An aspartate in a loop, with an acidic binder side chain close by, is the most distinctive residue at this site on a bacterial MaoC-like domain-containing protein. The binder is a nanobody, whose three variable loops are called CDR1, CDR2 and CDR3.

Target sequence, possibly one domain of the protein: MKTGDEIPSRSFRMTQEIINAWAEVSTDFNPLHVDLEFAQASPFGGTIAHGHIAVSWLSEMLHAFFGRQWLEGGRLFEVKFIAPIKPGDEIIVAGKVTAVEGGRAFCEVWVEKADGQKCVAGKAECRVSD

Starting nanobody: QVQLQESGGGLVQAGGSLRLSCAAAGRTFRRLIVGWFRQAPGKEREFVGTMEWDDVESYYADSVKGRFIISRDNAKNTVYLQMNSLKPEDTAVYYCAAWWGRSRRGTYESYWGQGTQVTVSS

In silico complex, binder last:
């Protein structure tokens, strides 16, 4: 692995079913996520996903890329929530290696909608085997 | 059951700041999803902002974004609304709200305070 390598991207579709399942597991029932009437009256015009769902998808991509090393000491940090993700959105999680030094890889990572709108941005680092 | 009590309202000049407090009692505070709403005379109640239980995710109406900040103090079971750069159009009764997880019937419970008046003079 070397500087400039692209992390294999992954695509997901956000759905209300996914959002509701996350609410159950996390016990986060904010009506912006789970109550359509409430959310329709909000500035967002409908329900929005918990931001941590997108973080979990970034973690899945990074685990697939780094393998076991990700679980043993990978870091996802400086995460910024830029725009909400809504049911029906097609989402791409992606990243690239920005440096490899001292046996560690450093990455920029992001979550974007299919039209290129950035929703989440962050940084990652992980020890690499070689 | 959750009981909410707002305080900190009052009269303030345009450009000024005010901090509202909402004390919560009854249920483990750090599990509550919290929010603020306001209702101006002759208008429908409108969403101001909400904060997730993790203190990281917060969402605001466009009209207050960048000027209002929600925070919480779990040790004091209190939610705050810091209002900066106040404008006359911010004049309203401000309501604290909280939501407790789903009931057995697949619904959630919502709780509302009685409201506190904020008046912004020009």
């Amino acid at each position: 692995m070397k500087t400039g390598d692209e992390i294999p991207s992954r695509s997901f579709r956000m759905t209300q079913e996914i959002i509701n399942a996350w609410a159950e597991v996390s016990t986060d029932f904010n009506p912006l996520h789970v109550d359509l009437e409430f959310a329709q009256a909000s500035p967002f015009g409908g329900t929005i996903a918990h931001g941590h769902i997108a973080v979990s998808w970034l973690s899945e991509m990074l685990h697939a890329f780094f393998g076991r090393q990700w679980l043993e000491g990978g870091r996802l940090f400086e995460v910024k929530f830029i725009a909400p993700i809504k049911p029906g959105d097609e989402i791409i999680v992606a990243g690239k290696v920005t440096a490899v030094e001292g046996g560690r890889a450093f990455c920029e990572v992001w979550v974007e909608k299919a039209d290129g709108q950035k929703c989440v941005a962050g940084k990652a680092e992980c020890r690499v085997s070689d | 059951q959750v009981q909410l009590q707002e305080s900190g309202g009052g009269l303030v000049q345009a450009g000024g700041s005010l901090r509202l407090s909402c004390a919560a009692a009854g249920r483990t505070f750090r599990r509550l999803i919290v929010g603020w709403f306001r209702q101006a005379p002759g208008k429908e109640r409108e969403f101001v902002g909400t904060m997730e239980w993790d203190d990281v995710e917060s969402y605001y109406a466009d009209s207050v974004k960048g000027r209002f900040i929600i925070s919480r103090d779990n040790a004091k079971n209190t939610v705050y609304l810091q209002m900066n750069s106040l404008k006359p159009e911010d004049t309203a009764v401000y309501y604290c709200a909280a939501w407790w997880g789903r009931s057995r019937r697949g619904t959630y419970e919502s709780y509302w305070g009685q409201g506190t008046q904020v008046t912004v003079s020009s």

That aspartate is the target's D28. Residues are numbered sequentially along each chain, not by an antibody scheme. All structures here are modeled, so read every effect on binding as a prediction. Each mutant makes one swap in the working design, the best so far, and is compared with it.

## Mutant 1: W99→H

The binder's W99, in CDR3, rests against target P31 and F38. Does W99→H disrupt the predicted association?

Result: Yes, it does. The mutant has no reliable modeled placement on the target. Histidine is smaller and more polar than tryptophan, and probably covers these nonpolar residues less well.

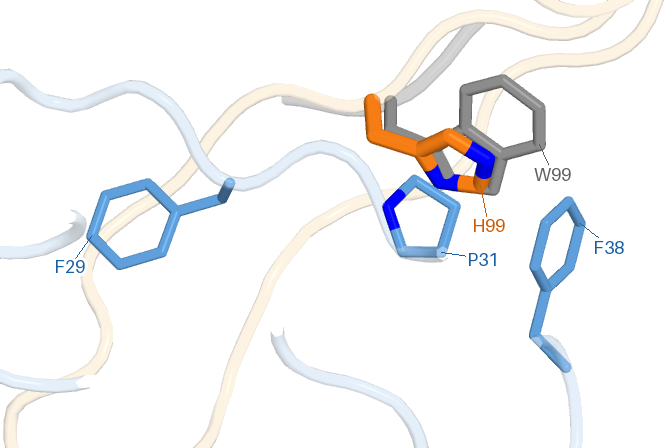
W99→H near target F29, P31 and F38, with the old side chain gray, the new one orange and target residues blue. Here and below, any dashes link polar atoms that lie close in one sampled model; the text follows the consensus of the predictions, so the two can differ.

## Mutant 2: Y108→F

Also in CDR3, Y108 lies against target P31 and D35 and hydrogen-bonds to D35. Would Y108→F be expected to raise or lower binding?

Result: Lower it, most likely. The docking becomes uncertain. Phenylalanine lacks only the hydroxyl, which suggests that the bond to D35 matters.

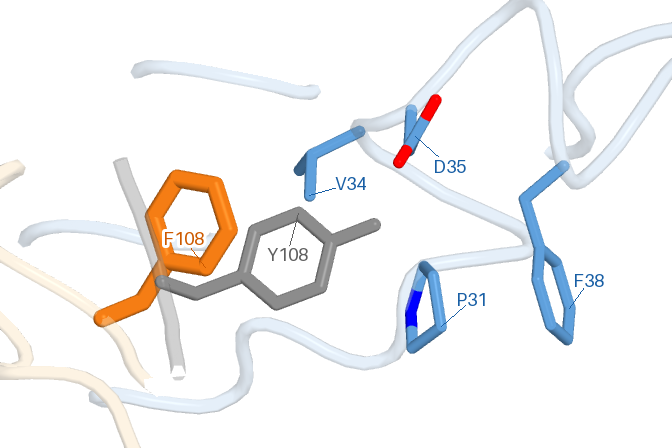
Y108→F, laid onto the earlier design's pose, near target P31, V34, D35 and F38.

## Mutant 3: E52→Y

The binder's E52, in CDR2, hydrogen-bonds to target H33 and sits near the like charge of D28. Is there a predicted binding penalty from E52→Y?

Result: Yes, a penalty. No dependable pose emerges. Tyrosine removes the like charge, but may be too bulky here or a poorer partner for histidine.

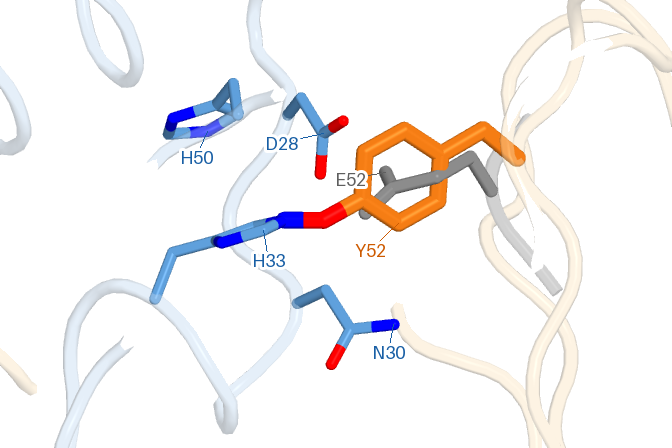
E52→Y among target D28, N30, H33 and H50.

## Mutant 4: W53→L

W53, in CDR2, leans on target D28. Should W53→L go into an affinity-maturation round?

Result: Yes; it is predicted to boost binding, and it joins the working design. The leucine only grazes target T27. Binder Y59 gains contact with target H33, while binder T50 loses target L32. A smaller side chain may let CDR2 settle more easily against this polar loop.

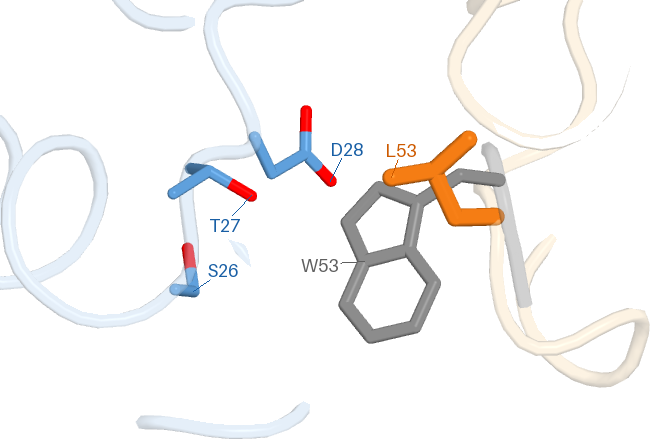
W53→L beside target S26, T27 and D28.

## Mutant 5: I33→T

The binder's I33, in CDR1, touches target D28 and N30. Is predicted binding lost with I33→T?

Result: No, it is gained, and the swap is kept. Threonine retains the N30 contact. Binder L53 now reaches D28, W99 reaches N30, and Y59 trades target H33 for P84. A small polar side chain plausibly suits these polar neighbors better.

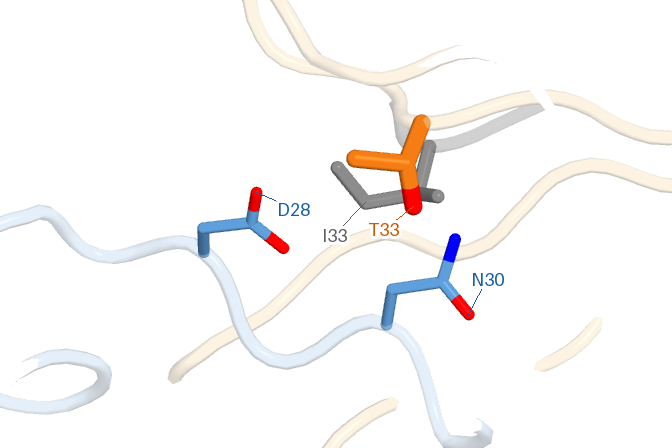
I33→T facing target D28 and N30.

## Mutant 6: G101→S

G101, in CDR3, just brushes target F29. Does G101→S disrupt the modeled association?

Result: Yes, association weakens. Serine makes fuller contact with F29, but binder Y108 no longer lies against target D35. The loop may need glycine's flexibility or small size.

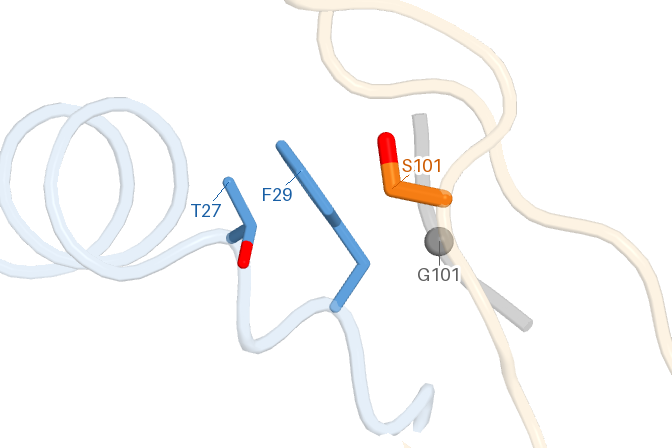
G101→S near target T27 and F29.

## Mutant 7: E109→F

E109, in CDR3, has no lasting contact with the target. Would E109→F be expected to raise or lower binding?

Result: Lower it sharply, most likely. The model cannot place this mutant with confidence. The contacts do not explain why.

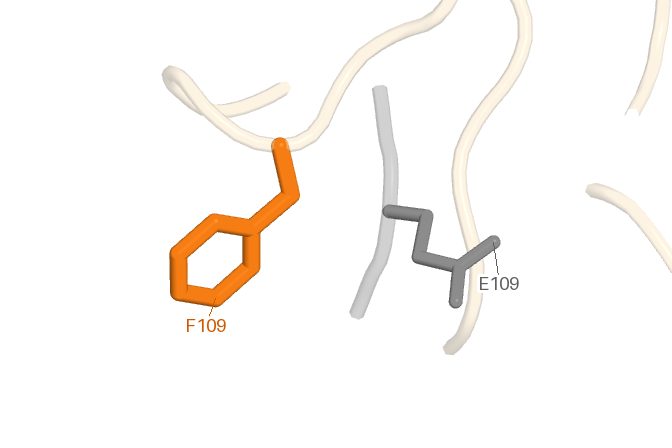
E109→F, laid onto the earlier design's pose, with no target residue close enough to draw.

## Mutant 8: W99→H

In the current working design, binder W99 touches target N30 and P31. Any predicted penalty from W99→H in this setting?

Result: Yes, a large one. The binder's placement is again uncertain. The swaps in CDR1 and CDR2 apparently do not make up for losing the broad indole ring.

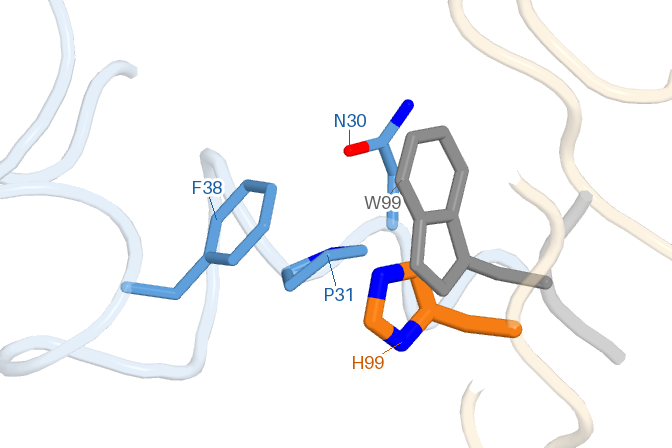
W99→H near target N30, P31 and F38.

## Mutant 9: E57→F

E57, in CDR2, contacts target G51 and F81, and hydrogen-bonds to the G51 backbone and to target H52. Does E57→F belong in an affinity-maturation round?

Result: Yes; modeled binding improves, and the swap is carried forward. The ring nestles against target G51, H52, V55, V79 and F81, a largely hydrophobic patch that likely prefers it to a charge. Binder E52 leaves target H33, touches H50, and takes over the hydrogen bonds to G51 and H52. Binder F47 loses target L32.

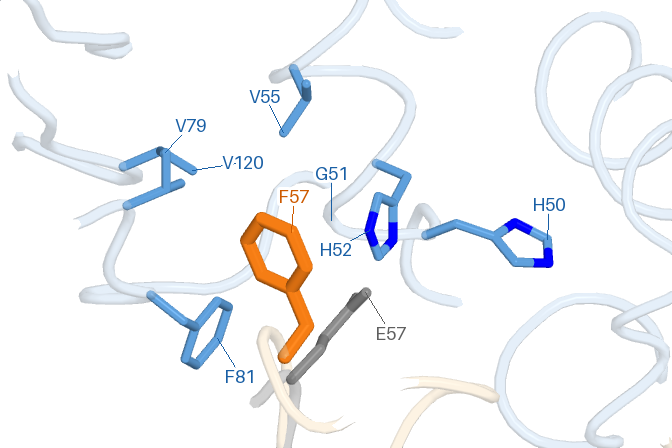
E57→F among target G51, H52, V55, V79 and F81.

## Mutant 10: F57→K

Binder F57 now covers that patch, from target G51 to F81. Is predicted binding lost with F57→K?

Result: Yes, it declines. Lysine keeps only F81, which binder V56 also picks up. Binder Y59 loses F81, and E52 loses its bond to target H52. With both charged residues trailing phenylalanine, nonpolar packing seems to be what counts.

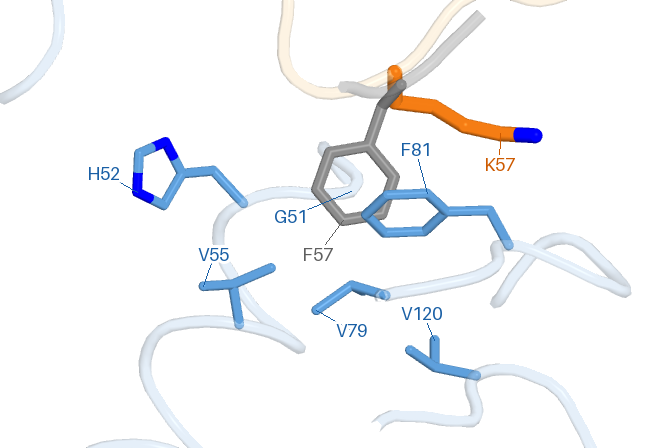
F57→K among target G51, H52, V55, V79 and F81.

## Mutant 11: E52→Q

Binder E52, still near target D28, touches H50 and hydrogen-bonds to the target's H52 and G51 backbone. Does E52→Q disrupt the predicted association?

Result: Yes, severely. No trustworthy pose is found. Glutamine has nearly the same shape without the charge, so the acid's value beside the target's histidines probably outweighs any repulsion from D28.

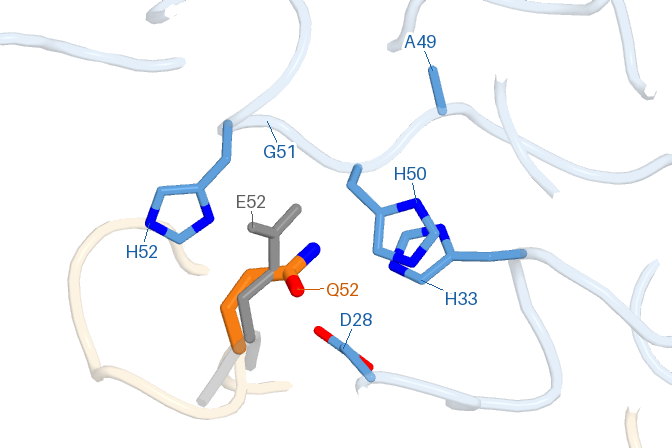
E52→Q near target D28, H33, H50, G51 and H52.

## Mutant 12: W99→F

Binder W99 at this point spans target N30, P31 and F38. Would W99→F be expected to raise or lower binding?

Result: Lower it, most likely. Phenylalanine holds N30 and P31 but misses F38, and binder R104 loses a backbone hydrogen bond to target E24. A single ring seems too small, even a nonpolar one.

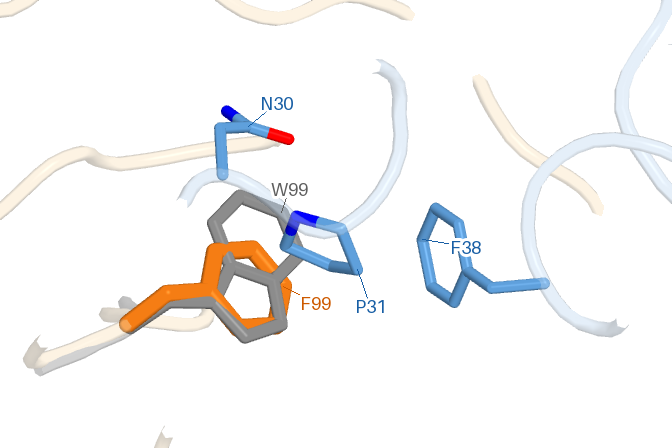
W99→F near target N30, P31 and F38.

## Mutant 13: E52→D

Binder E52 lies near target D28, against H50, and bonded to target G51 and H52. Any predicted penalty from E52→D?

Result: None; it is a bonus, and the working design adopts it. Aspartate remains near D28 but hydrogen-bonds to target H33 instead. Binder T50 regains L32, the M51 backbone bonds to N30, and R102 forms a salt bridge with E24. In exchange, binder T33 loses a contact with D28, W99 loses N30, and R104 loses its backbone bond to E24. The shorter acid may seat CDR2 better while preserving the charge.

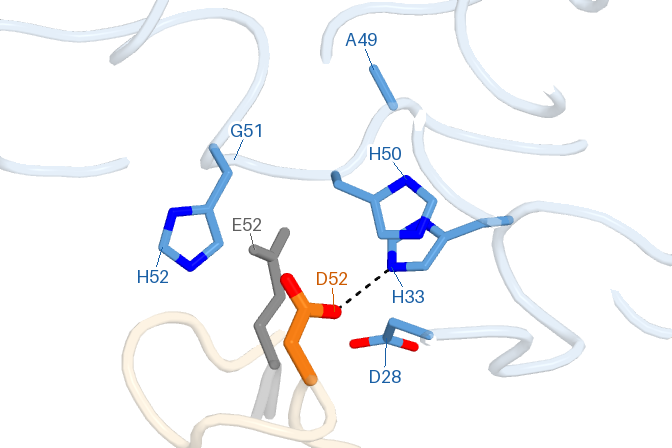
E52→D near target D28, H33, H50, G51 and H52.

## Mutant 14: W99→H

With D52 in place, binder W99 rests on target P31 and F38. Should W99→H go into affinity maturation from here?

Result: No; it is predicted to undermine binding badly. Histidine touches only P31. Binder M51 loses its bond to N30, and R104 slips off target N20. As with phenylalanine, the smaller ring misses F38, which likely contributes.

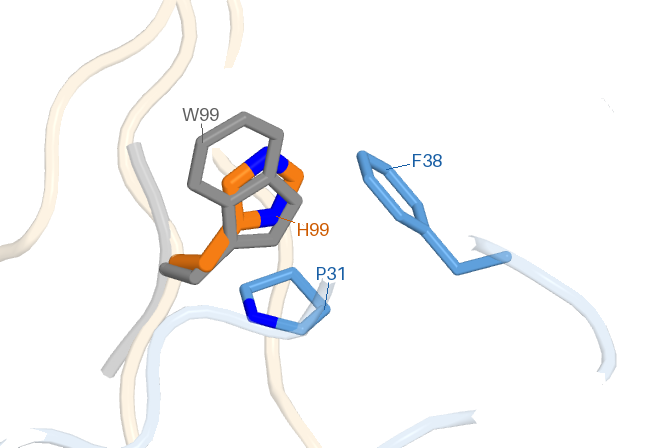
W99→H beside target P31 and F38.

## Mutant 15: E109→F

Binder E109 still makes no consistent contact with the target. Is predicted binding lost with E109→F in this design?

Result: No, it is about the same, and the working design keeps E109. Phenylalanine finds no stable partner either. The contrast with mutant 7 suggests that a swap's effect can depend on the rest of the binder.

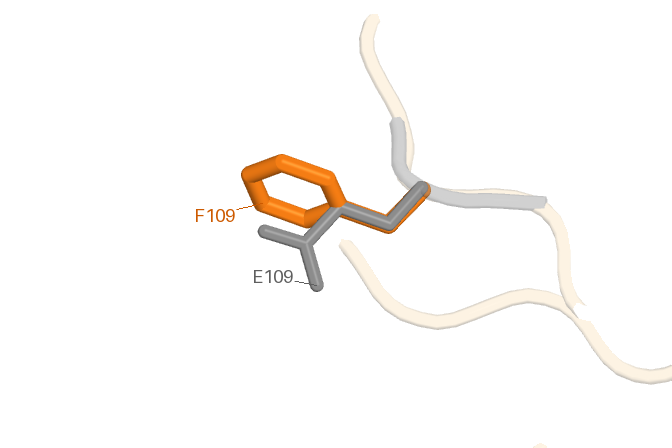
E109→F, with no target residue close enough to draw.

## Mutant 16: Y59→V

Y59, in CDR2, touches target L32, H33, F44, I48 and F81, and hydrogen-bonds to the G51 backbone. Does Y59→V disrupt the modeled association?

Result: Yes, greatly. Valine reaches only F44 and I48. The binder's T50 also loses L32, M51 loses N30, and R102 loses its salt bridge to E24. Tyrosine's reach and hydroxyl probably help anchor the wider interface.

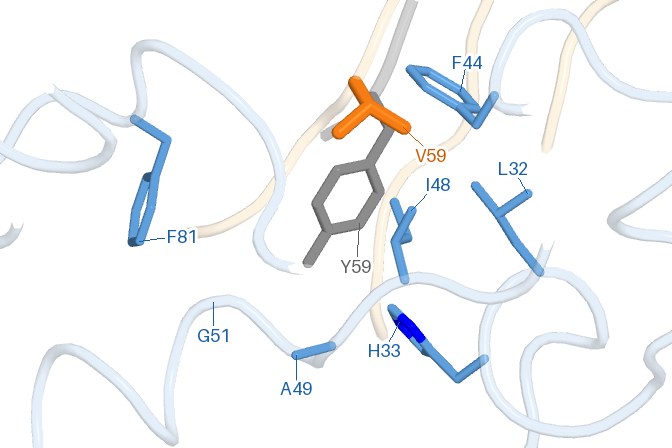
Y59→V among target L32, H33, F44, I48, G51 and F81.

## Mutant 17: L53→F

Binder L53 sits against target D28 and hydrogen-bonds to it through its own backbone. Would L53→F be expected to raise or lower binding?

Result: Lower it, most likely. Phenylalanine touches T27 and D28, but the backbone bond goes. Binder D52 gains contact with D28 and a bond to N30, while D54 nears D28's like charge. M51 loses its bond to N30, and R104 loses N20. Like tryptophan, this ring may crowd the loop.

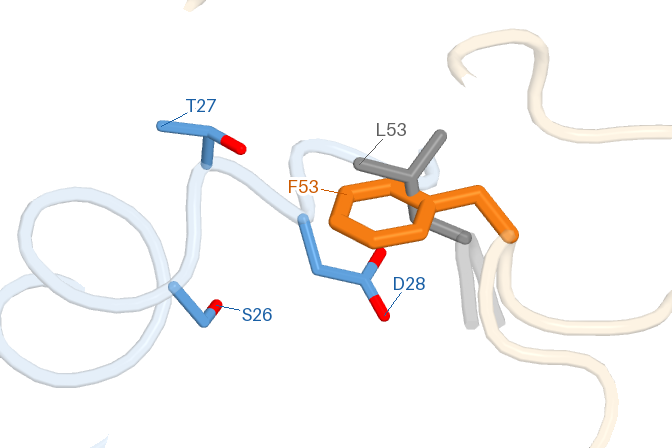
L53→F beside target S26, T27 and D28.

## What this target wants

The best design overall is mutant 13, carrying I33→T + E52→D + W53→L + E57→F. It is predicted to bind far better than the start, with a confidently modeled interface.

Final nanobody: QVQLQESGGGLVQAGGSLRLSCAAAGRTFRRLTVGWFRQAPGKEREFVGTMDLDDVFSYYADSVKGRFIISRDNAKNTVYLQMNSLKPEDTAVYYCAAWWGRSRRGTYESYWGQGTQVTVSS

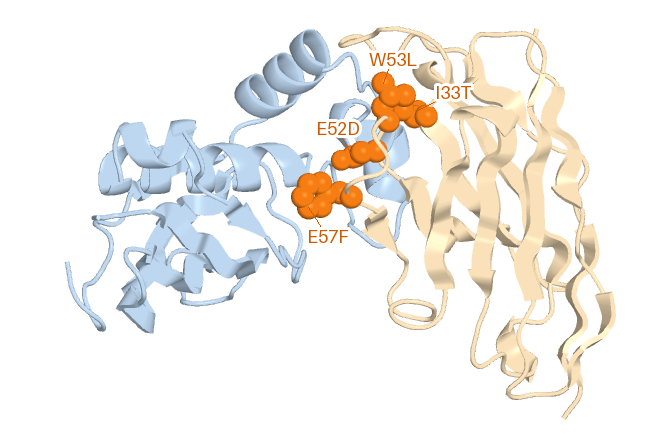
The whole final complex, with the target pale blue, the binder pale orange and the side chains that differ from the start as orange spheres.

The predictions favor large aromatic side chains on the target's nonpolar surfaces. Binder F57 covers V55, V79 and F81, Y59 spans L32, F44, I48 and F81, and W99 bridges P31 and F38. Binder Y108 appears to need its hydroxyl for target D35.

Around target D28 and N30, they favor modest size: threonine at binder position 33, leucine at 53, and a short acid at 52 to pair with target H33. Binder R102 and R104 form salt bridges with target E24, though neither was swapped.

On the binder, the predictions argue against charge at 57, smaller side chains at 59 or 99, aromatic rings at 53, serine in place of G101, and phenylalanine at 109, which is neutral at best. They also argue against neutralizing position 52, even with the target's D28 so close.